Editing a nanobody against a bacterial nucleotidyltransferase domain-containing protein

The target is a nucleotidyltransferase domain-containing protein from bacteria.

Target sequence: MSAVSTTQLASRPAEVVREVARLAKEIFGQDVEVLWFGSWPRERARPHSDLDVAISAGRPIPPDKMGLLRDAVGEVPTLYEVDLVDLHAVGDRLKTEILRHGVRL

Starting nanobody, numbered in order along the chain: QVQLQESGGGLVQPGGSLRLSCTASESSYSVSIMGWYRQISGKERELVARINLNVNYIDYSDSVKGRFTITRDNTKNTVYLQMNSLKRGDTAVYYCNALVLNDYELLEIWGQGTQVTVSS

This is the structural model for those sequences.
Amino acid sequence: MSAVSTTQLASRPAEVVREVARLAKEIFGQDVEVLWFGSWPRERARPHSDLDVAISAGRPIPPDKMGLLRDAVGEVPTLYEVDLVDLHAVGDRLKTEILRHGVRL
Amino acid sequence: QVQLQESGGGLVQPGGSLRLSCTASESSYSVSIMGWYRQISGKERELVARINLNVNYIDYSDSVKGRFTITRDNTKNTVYLQMNSLKRGDTAVYYCNALVLNDYELLEIWGQGTQVTVSS
């Protein structure tokens, strides 16, 4: 066996973002991509760090549709703050960070 | 449980080539990101090459750009690092790294490491 170490980066945060991803696919369709980015996948999270989730629908998502997702996510029973972004509506620097470090849900 | 199987290291002359391989075992986890880091003796582990498998975004350290190429086998959780024009400064232990996810947790996995030695 070749593994030297295995580190759990997140457990409850992973459950929350998977639920967010399920909601996103209900609203936008099963073929959208949902990416978990930010401090947790980068091993820089503190216990209460926000959960950063990007949605990729291939083109910018209309604000009213994104609002539906924000409302649905607001009903998820969690203490974590969930920040939602549209991959196709963010600036180049953030888009690069999401593509470089984002984990598909 | 996910495990990484590394291969391909060894001894090579300056200017030579080696190809590293890393396969993540099949499991209930999806493999999102794979790549290599290296540890030059006396220094901290540093990024060499990394691929986000979900979006095919590739990142190289400046010291290896143009000489090393990371590729993937689209049918498996396997990545390859083709190392060309090797220099004595590339001598290091090369570690495969993977970021994996299931419904319940996010894990980071490190391989055992493989020695690459560039020496005449």

Structures and binding outcomes alike are computed: each verdict rests on interface scores from predicted complexes, not on a measurement.

The first variant carries S to G at position 32, in CDR1. Following this mutation, the complex with the target is predicted to be about equally stable, so the starting design remains the parent. The binder's S32 rests against the target's V103, and G32 hardly reaches it. The neighboring I33 picks up contact with V103, while L101, E105 and L106 each lose a contact. Serine is already small, which may be why removing its side chain costs so little.

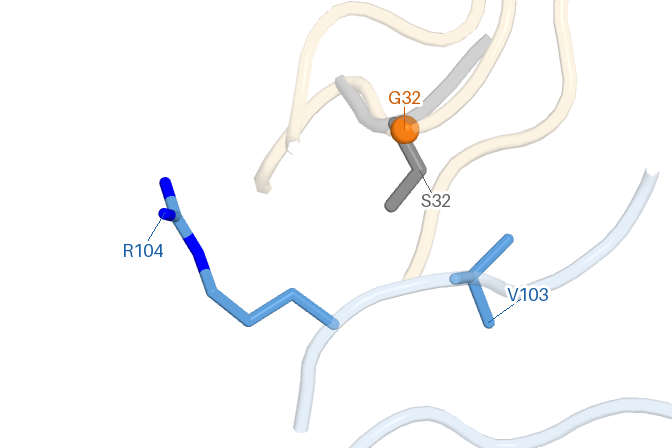
S to G at position 32, with the old side chain in gray, the new residue in orange and target residues V103 and R104 in blue. In every panel, a dashed line is a polar contact in that particular model; the text counts only contacts that most of the models share.

The next variant combines Y to D at position 57 in CDR2 with Y to L at 104 and L to D at 107, both in CDR3. Together, these mutations within the binding region are predicted to disfavor binding strongly, and the parent stays. In the parent, Y57 lies against the target's L99 and R100, L107 touches T6 and Q8, and Y104 makes only light contact around A10 to E15. The variant's predicted pose is too uncertain to read new contacts from. One plausible cost is at position 57, where a small charged side chain replaces a broad aromatic one beside greasy L99, but the three changes cannot be separated.

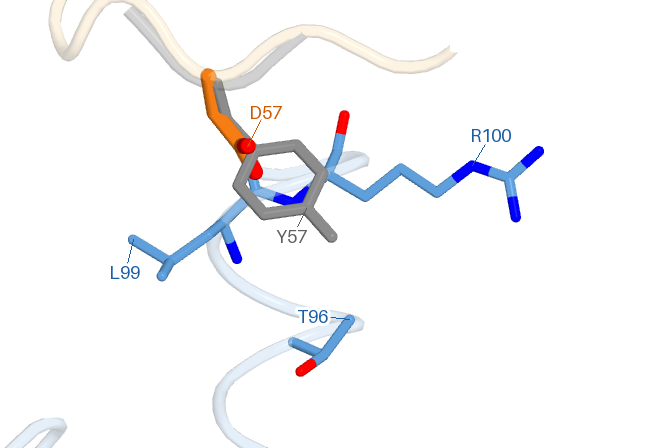
Y to D at position 57, laid onto the earlier design's pose, near target residues T96, L99 and R100.

Next comes L to I at position 101, in CDR3. With this mutation, the binder is predicted to grip the target better, and I101 is carried forward. L101 touches the target's R18 and V103; I101 keeps V103 but trades R18 for W36. Both side chains are greasy and equal in size, so the gain may come from swapping a charged neighbor for an aromatic one.

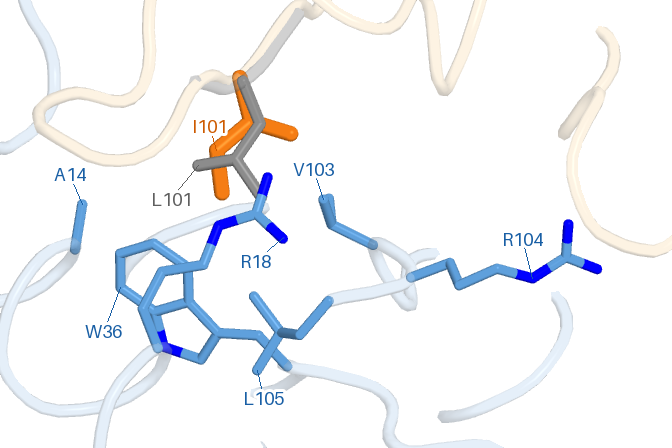
L to I at position 101, near target residues R18, W36 and V103.

On this new parent, a variant brings S to Y at position 32, N to E at 102 and E to V at 108. If tested, it is expected to come out far behind the running best, so none of the three is kept. In the parent, S32 touches V103, and the backbone of N102 hydrogen-bonds to the target's R18. E108 pairs backbone to backbone with T7 and lies against L9 and E43, the latter carrying the same negative charge. Valine removes that like charge, yet the variant still fails, without a reliable pose to explain it. Tyrosine is much bulkier than serine and may crowd the surface at V103, though this is only one candidate among three.

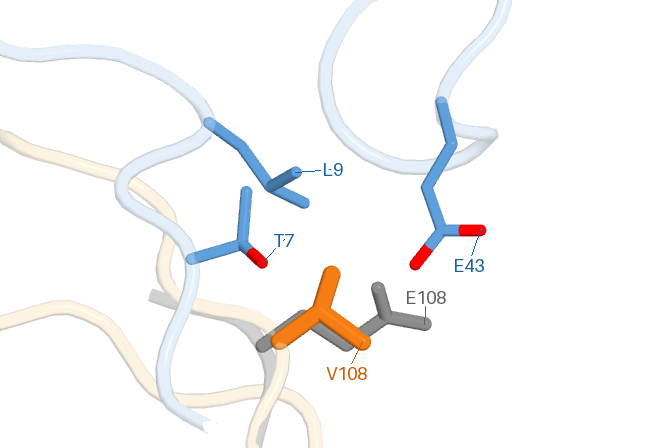
E to V at position 108, laid onto the earlier design's pose, near target residues T7, L9 and E43.

Another CDR3 variant joins L to V at position 99, E to I at 105 and L to S at 106. Assessed by prediction, the binder underperforms the running best by a wide margin, and the parent is unchanged. L99 touches P41 and V103, while E105 hydrogen-bonds to Q8 and touches S11. L106 pairs through its backbone with L9 and A10, and its contacts take in L9, W36 and P41. The new pose is again unreliable. Small, polar serine is probably a poor substitute for leucine among those greasy neighbors, but the other two mutations may share the blame.

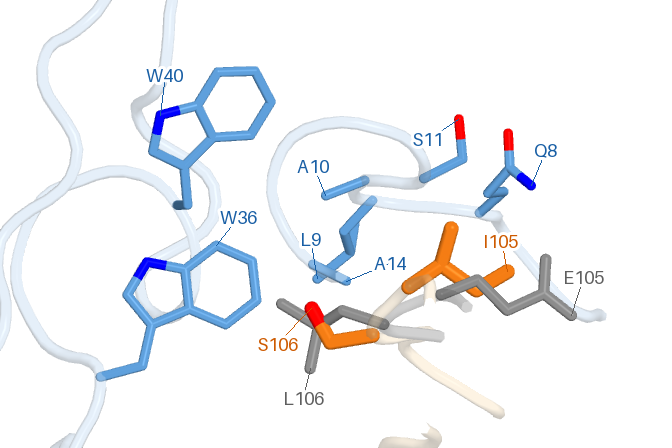
L to S at position 106 and E to I at 105, laid onto the earlier design's pose, near target residues Q8, L9, S11 and W36.

The next variant has S to R at position 30 in CDR1, with N to S at 54 and V to T at 55 in CDR2. Following these mutations, the complex is predicted to be more stable, and all three are carried forward. S30 has no steady contact, whereas R30 touches the target's R104 and hydrogen-bonds to its backbone, despite sitting near the like charges of R18 and R104. S54 gives up the hydrogen bonds N54 makes with R104. T55 keeps V55's contact with L99 and adds a hydrogen bond to its backbone, and N52 gains one to the backbone of R100. The new hydrogen bonds may outweigh those lost, but the gain belongs to the set.

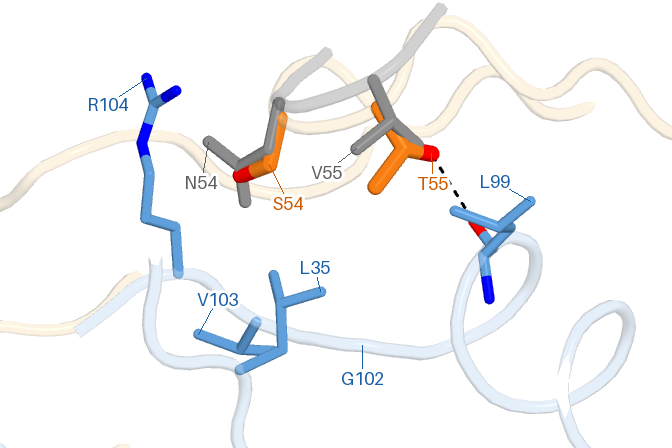
N to S at position 54 and V to T at 55, near target residues L99, G102 and R104.

A further variant tries S to P at position 54, Y to W at 57 and Y to V at 104. These mutations within the binding region are predicted to disfavor binding, and the parent stays. P54 gains contact with R104, W57 touches the same T96, L99 and R100 as Y57, and V104 is as lightly placed as Y104. Elsewhere, Q112 loses its backbone pairing with A3. These contacts do not clearly explain the drop.

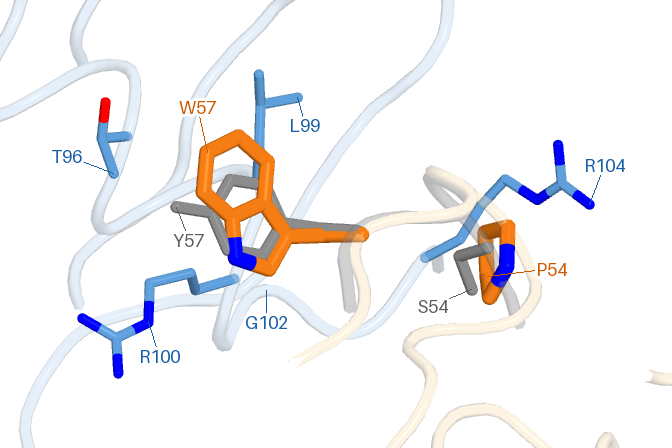
Y to W at position 57 and S to P at 54, near target residues T96, L99, R100 and R104.

Now R to K at position 30, D to W at 59 and I to Q at 101 are made together. With them, the binder is predicted to grip the target much worse, and none is kept. K30 loses the hydrogen bond to R104's backbone but stays near its like charge. W59 still touches R100 without D59's salt bridge. Q101 drops W36, while hydrogen-bonding to R18 and to the backbone of R104. Losing the opposite charge facing R100 is a likely cost, though not one isolated here.

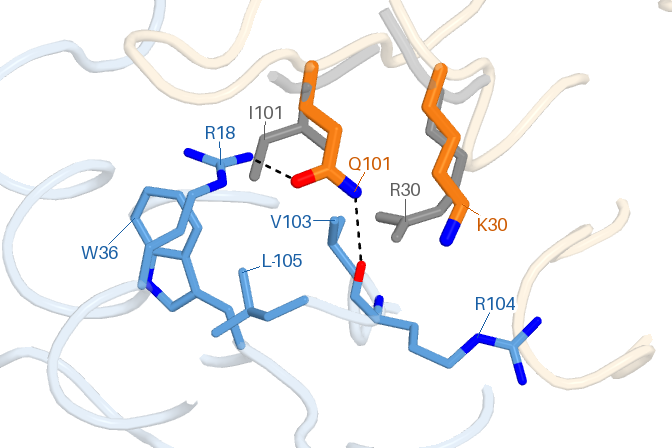
I to Q at position 101 and R to K at 30, near target residues R18, W36, V103 and R104.

A single mutation follows: S to T at position 54. If tested, it is expected to come out level with the running best, so S54 stays. S54 only grazes G102 and R104; T54 makes firmer contact with R104, while Q112 loses its backbone pairing with A3. The two changes may roughly cancel.

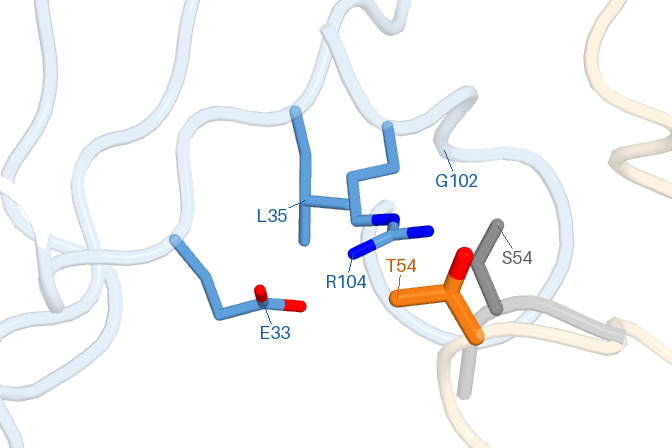
S to T at position 54, near target residues G102 and R104.

Another single mutation is Y to F at position 29, in CDR1. Assessed by prediction, the binder performs like the running best, and Y29 is retained. Neither side chain has steady contact with the target, which probably explains the small effect. Elsewhere, the backbone of S54 gains a hydrogen bond to R104 and Q112 loses its pairing with A3.

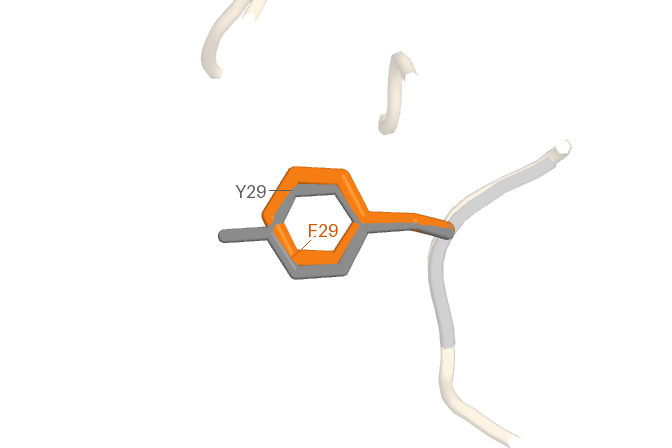
Y to F at position 29, with no target residue close enough to be drawn.

The next variant combines R to K at position 30, S to N at 32 and N to L at 102. Following these mutations, the complex is predicted to be less stable, and the parent remains. K30 again loses the hydrogen bond to R104's backbone, while N32 gains one there and keeps V103. L102 gives up N102's slight contact with R18, and E105 loses its hydrogen bond to Q8. Y104 gains contacts with E15 and R18, and D103 a backbone hydrogen bond to R18. The losses may matter more, but the contacts do not settle it.

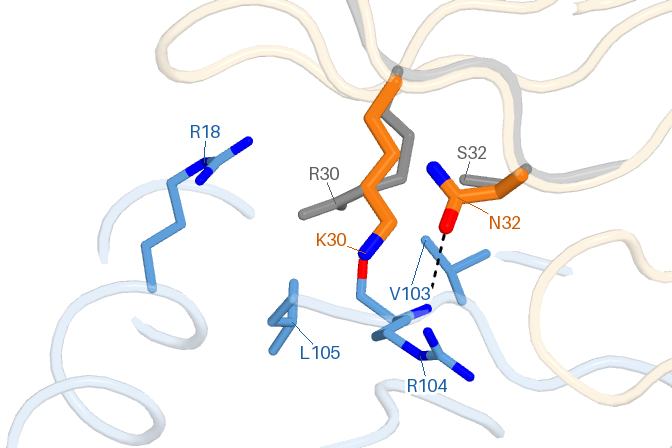
R to K at position 30 and S to N at 32, near target residues R18, V103 and R104.

Three CDR3 changes come next: D to T at position 103, Y to K at 104 and L to K at 107. Together, these mutations within the binding region are predicted to have a neutral influence on binding, and the parent is kept. T103 loses D103's salt bridge with R18, K104 stays lightly placed, and K107 keeps Q8 but not T6. Q112 also loses its pairing with A3. Lysine's long side chain may let position 107 hold on to Q8.

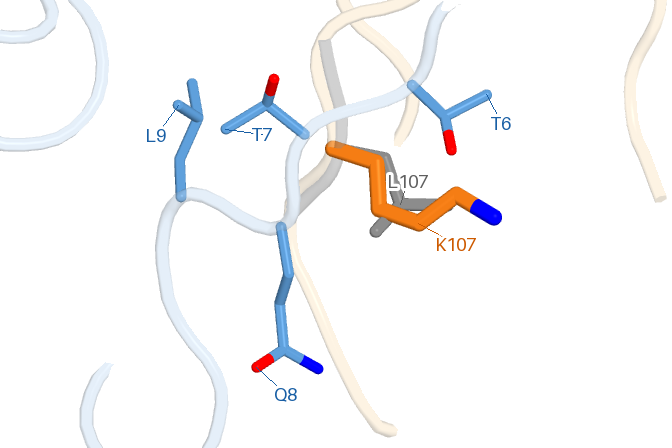
L to K at position 107, near target residues T6 and Q8.

The following variant has S to D at position 28, S to F at 54 and E to N at 108. With these mutations, the binder is predicted to grip the target better, and all three join the parent. D28, like S28, has no steady contact. F54 reaches E33, L35 and R104, where S54 only grazed its neighbors. N108 keeps the backbone pairing with T7 and the contact with L9, and hydrogen-bonds to E43. Replacing a like charge beside E43 with a neutral polar group probably helps, though F54 may contribute as much.

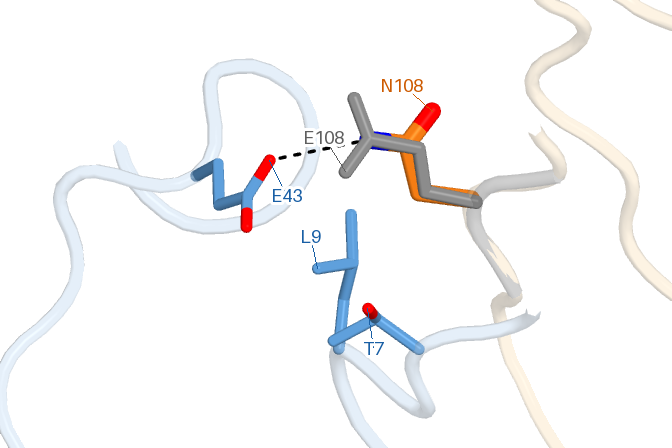
E to N at position 108, near target residues T7, L9 and E43.

On this parent, I to Q at position 33, T to Y at 55 and Y to H at 104 are combined. If tested, the variant is expected to come out behind the running best, so the parent stands. Q33 exchanges contact with H101 for hydrogen bonds to the backbones of R100 and H101. Y55 reaches E33 and L35 but loses T55's hydrogen bond to L99's backbone, and H104 hydrogen-bonds to E15. Elsewhere, R50 loses H101, L99 loses P41 and E105 loses S11. Those scattered losses may outweigh the new contacts.

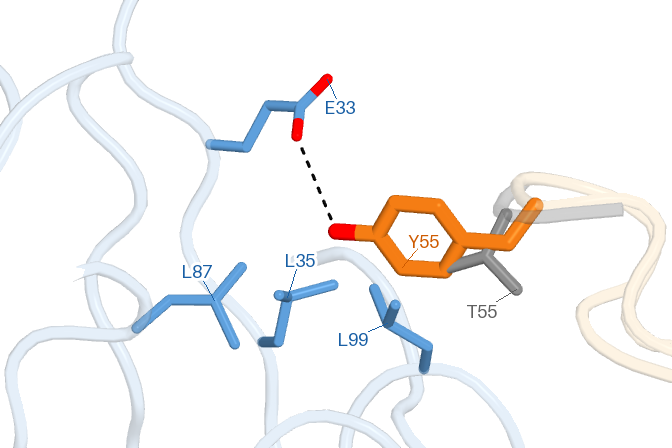
T to Y at position 55, near target residues E33, L35 and L99.

Next, I to V at position 33, L to T at 99 and N to Y at 108 are made together. Assessed by prediction, the binder underperforms the running best, and none is carried forward. V33 and T99 only brush the residues that I33 and L99 held. Y108 touches P41 and E43 and hydrogen-bonds to W40's backbone, but loses the pairing with T7. R50 also loses its hydrogen bond to H101. Smaller side chains at 33 and 99 probably leave less greasy contact.

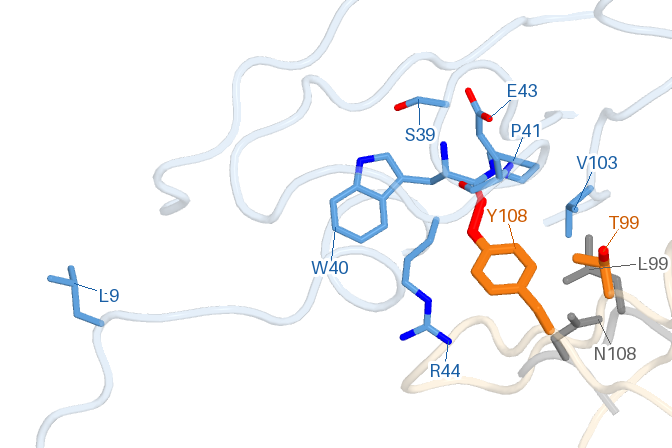
N to Y at position 108 and L to T at 99, near target residues W40, P41, E43 and V103.

D to T at position 103 now returns alone. Following this mutation, the complex is predicted to be about equally stable, and D103 stays. T103 only grazes A14, E15 and R18, without the salt bridge to R18. That charge pair therefore seems to add little to the prediction.

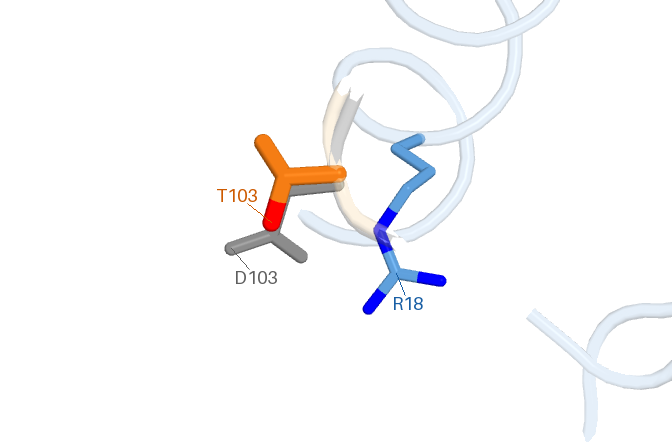
D to T at position 103, near target residue R18.

The next variant has D to R at position 103, E to D at 105 and N to F at 108. These mutations within the binding region are predicted to disfavor binding, and the parent is unchanged. R103 places a positive charge against R18, likely an unfavorable match. D105 swaps contacts with Q8 and S11 for a salt bridge with R12. F108 touches P41 and E43 but loses the pairing with T7, and R50 loses H101. No single mutation can be blamed.

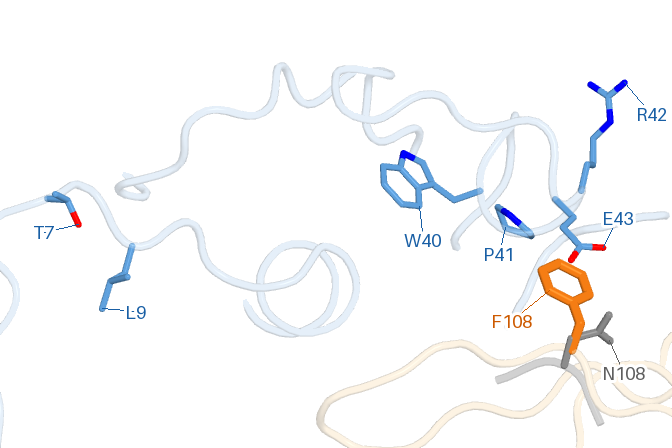
N to F at position 108, near target residues T7, L9, P41 and E43.

Last is I to L at position 109, at the end of CDR3. With this mutation, the binder is predicted to grip the target about the same, so I109 is kept. I109 touches V4 and T6; L109 keeps only T6. The two side chains are alike in size and greasiness, which may explain the small effect.

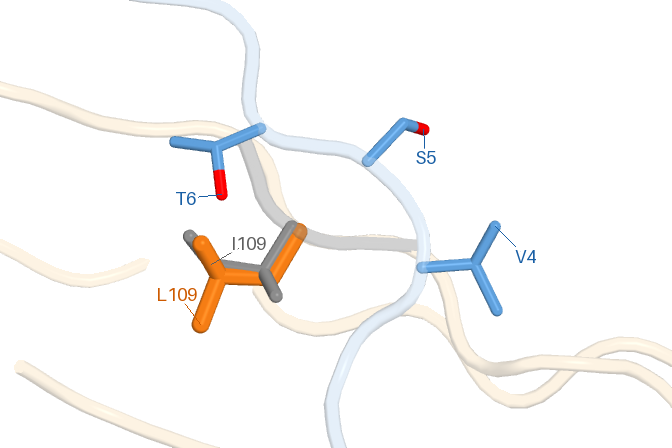
I to L at position 109, near target residues V4 and T6.

The overall best is therefore the parent carrying D28, R30, F54, T55, I101 and N108, predicted to bind far better than the starting design.

Final nanobody: QVQLQESGGGLVQPGGSLRLSCTASESDYRVSIMGWYRQISGKERELVARINLFTNYIDYSDSVKGRFTITRDNTKNTVYLQMNSLKRGDTAVYYCNALVINDYELLNIWGQGTQVTVSS

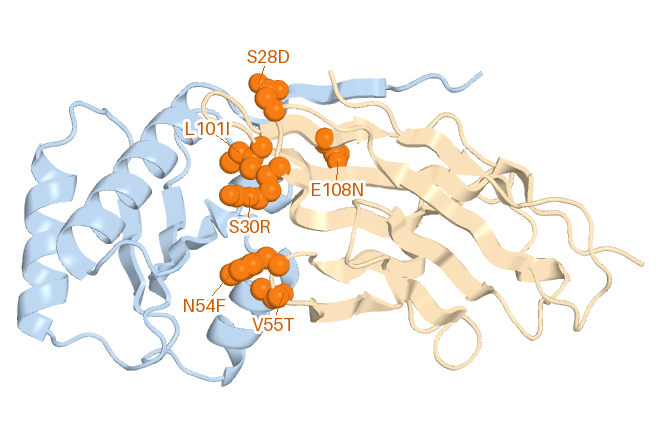
The whole final complex, with the target in pale blue, the binder in pale orange and the side chains that differ from the start as orange spheres.

What the predictions favor is a CDR3 that keeps greasy side chains at 99, 101 and 106, facing the target's W36, P41 and V103. Isoleucine at 101 is the best supported, since it wins alone; the losses at 99 and 106 come only in combinations. At 108, asparagine suits the spot beside E43, while valine, tyrosine and phenylalanine all appear in losing sets. In CDR2, the predictions favor an aromatic residue at 57, an acid at 59 facing R100, phenylalanine at 54 and threonine at 55, though no single mutation proves any of these. Arginine at 30 belongs to a winning set, and lysine there only to losing ones. Position 32 tolerates glycine, but its larger replacements occur in losing sets. Some positions are forgiving: 103 accepts threonine, though arginine facing R18 looks unwise, and 109 accepts leucine. At 107, lysine passes within a neutral set, whereas aspartate appears in a strongly losing one. The main things to avoid are like charges facing R18 or E43 without compensating contacts, and polar replacements in the greasy center of CDR3.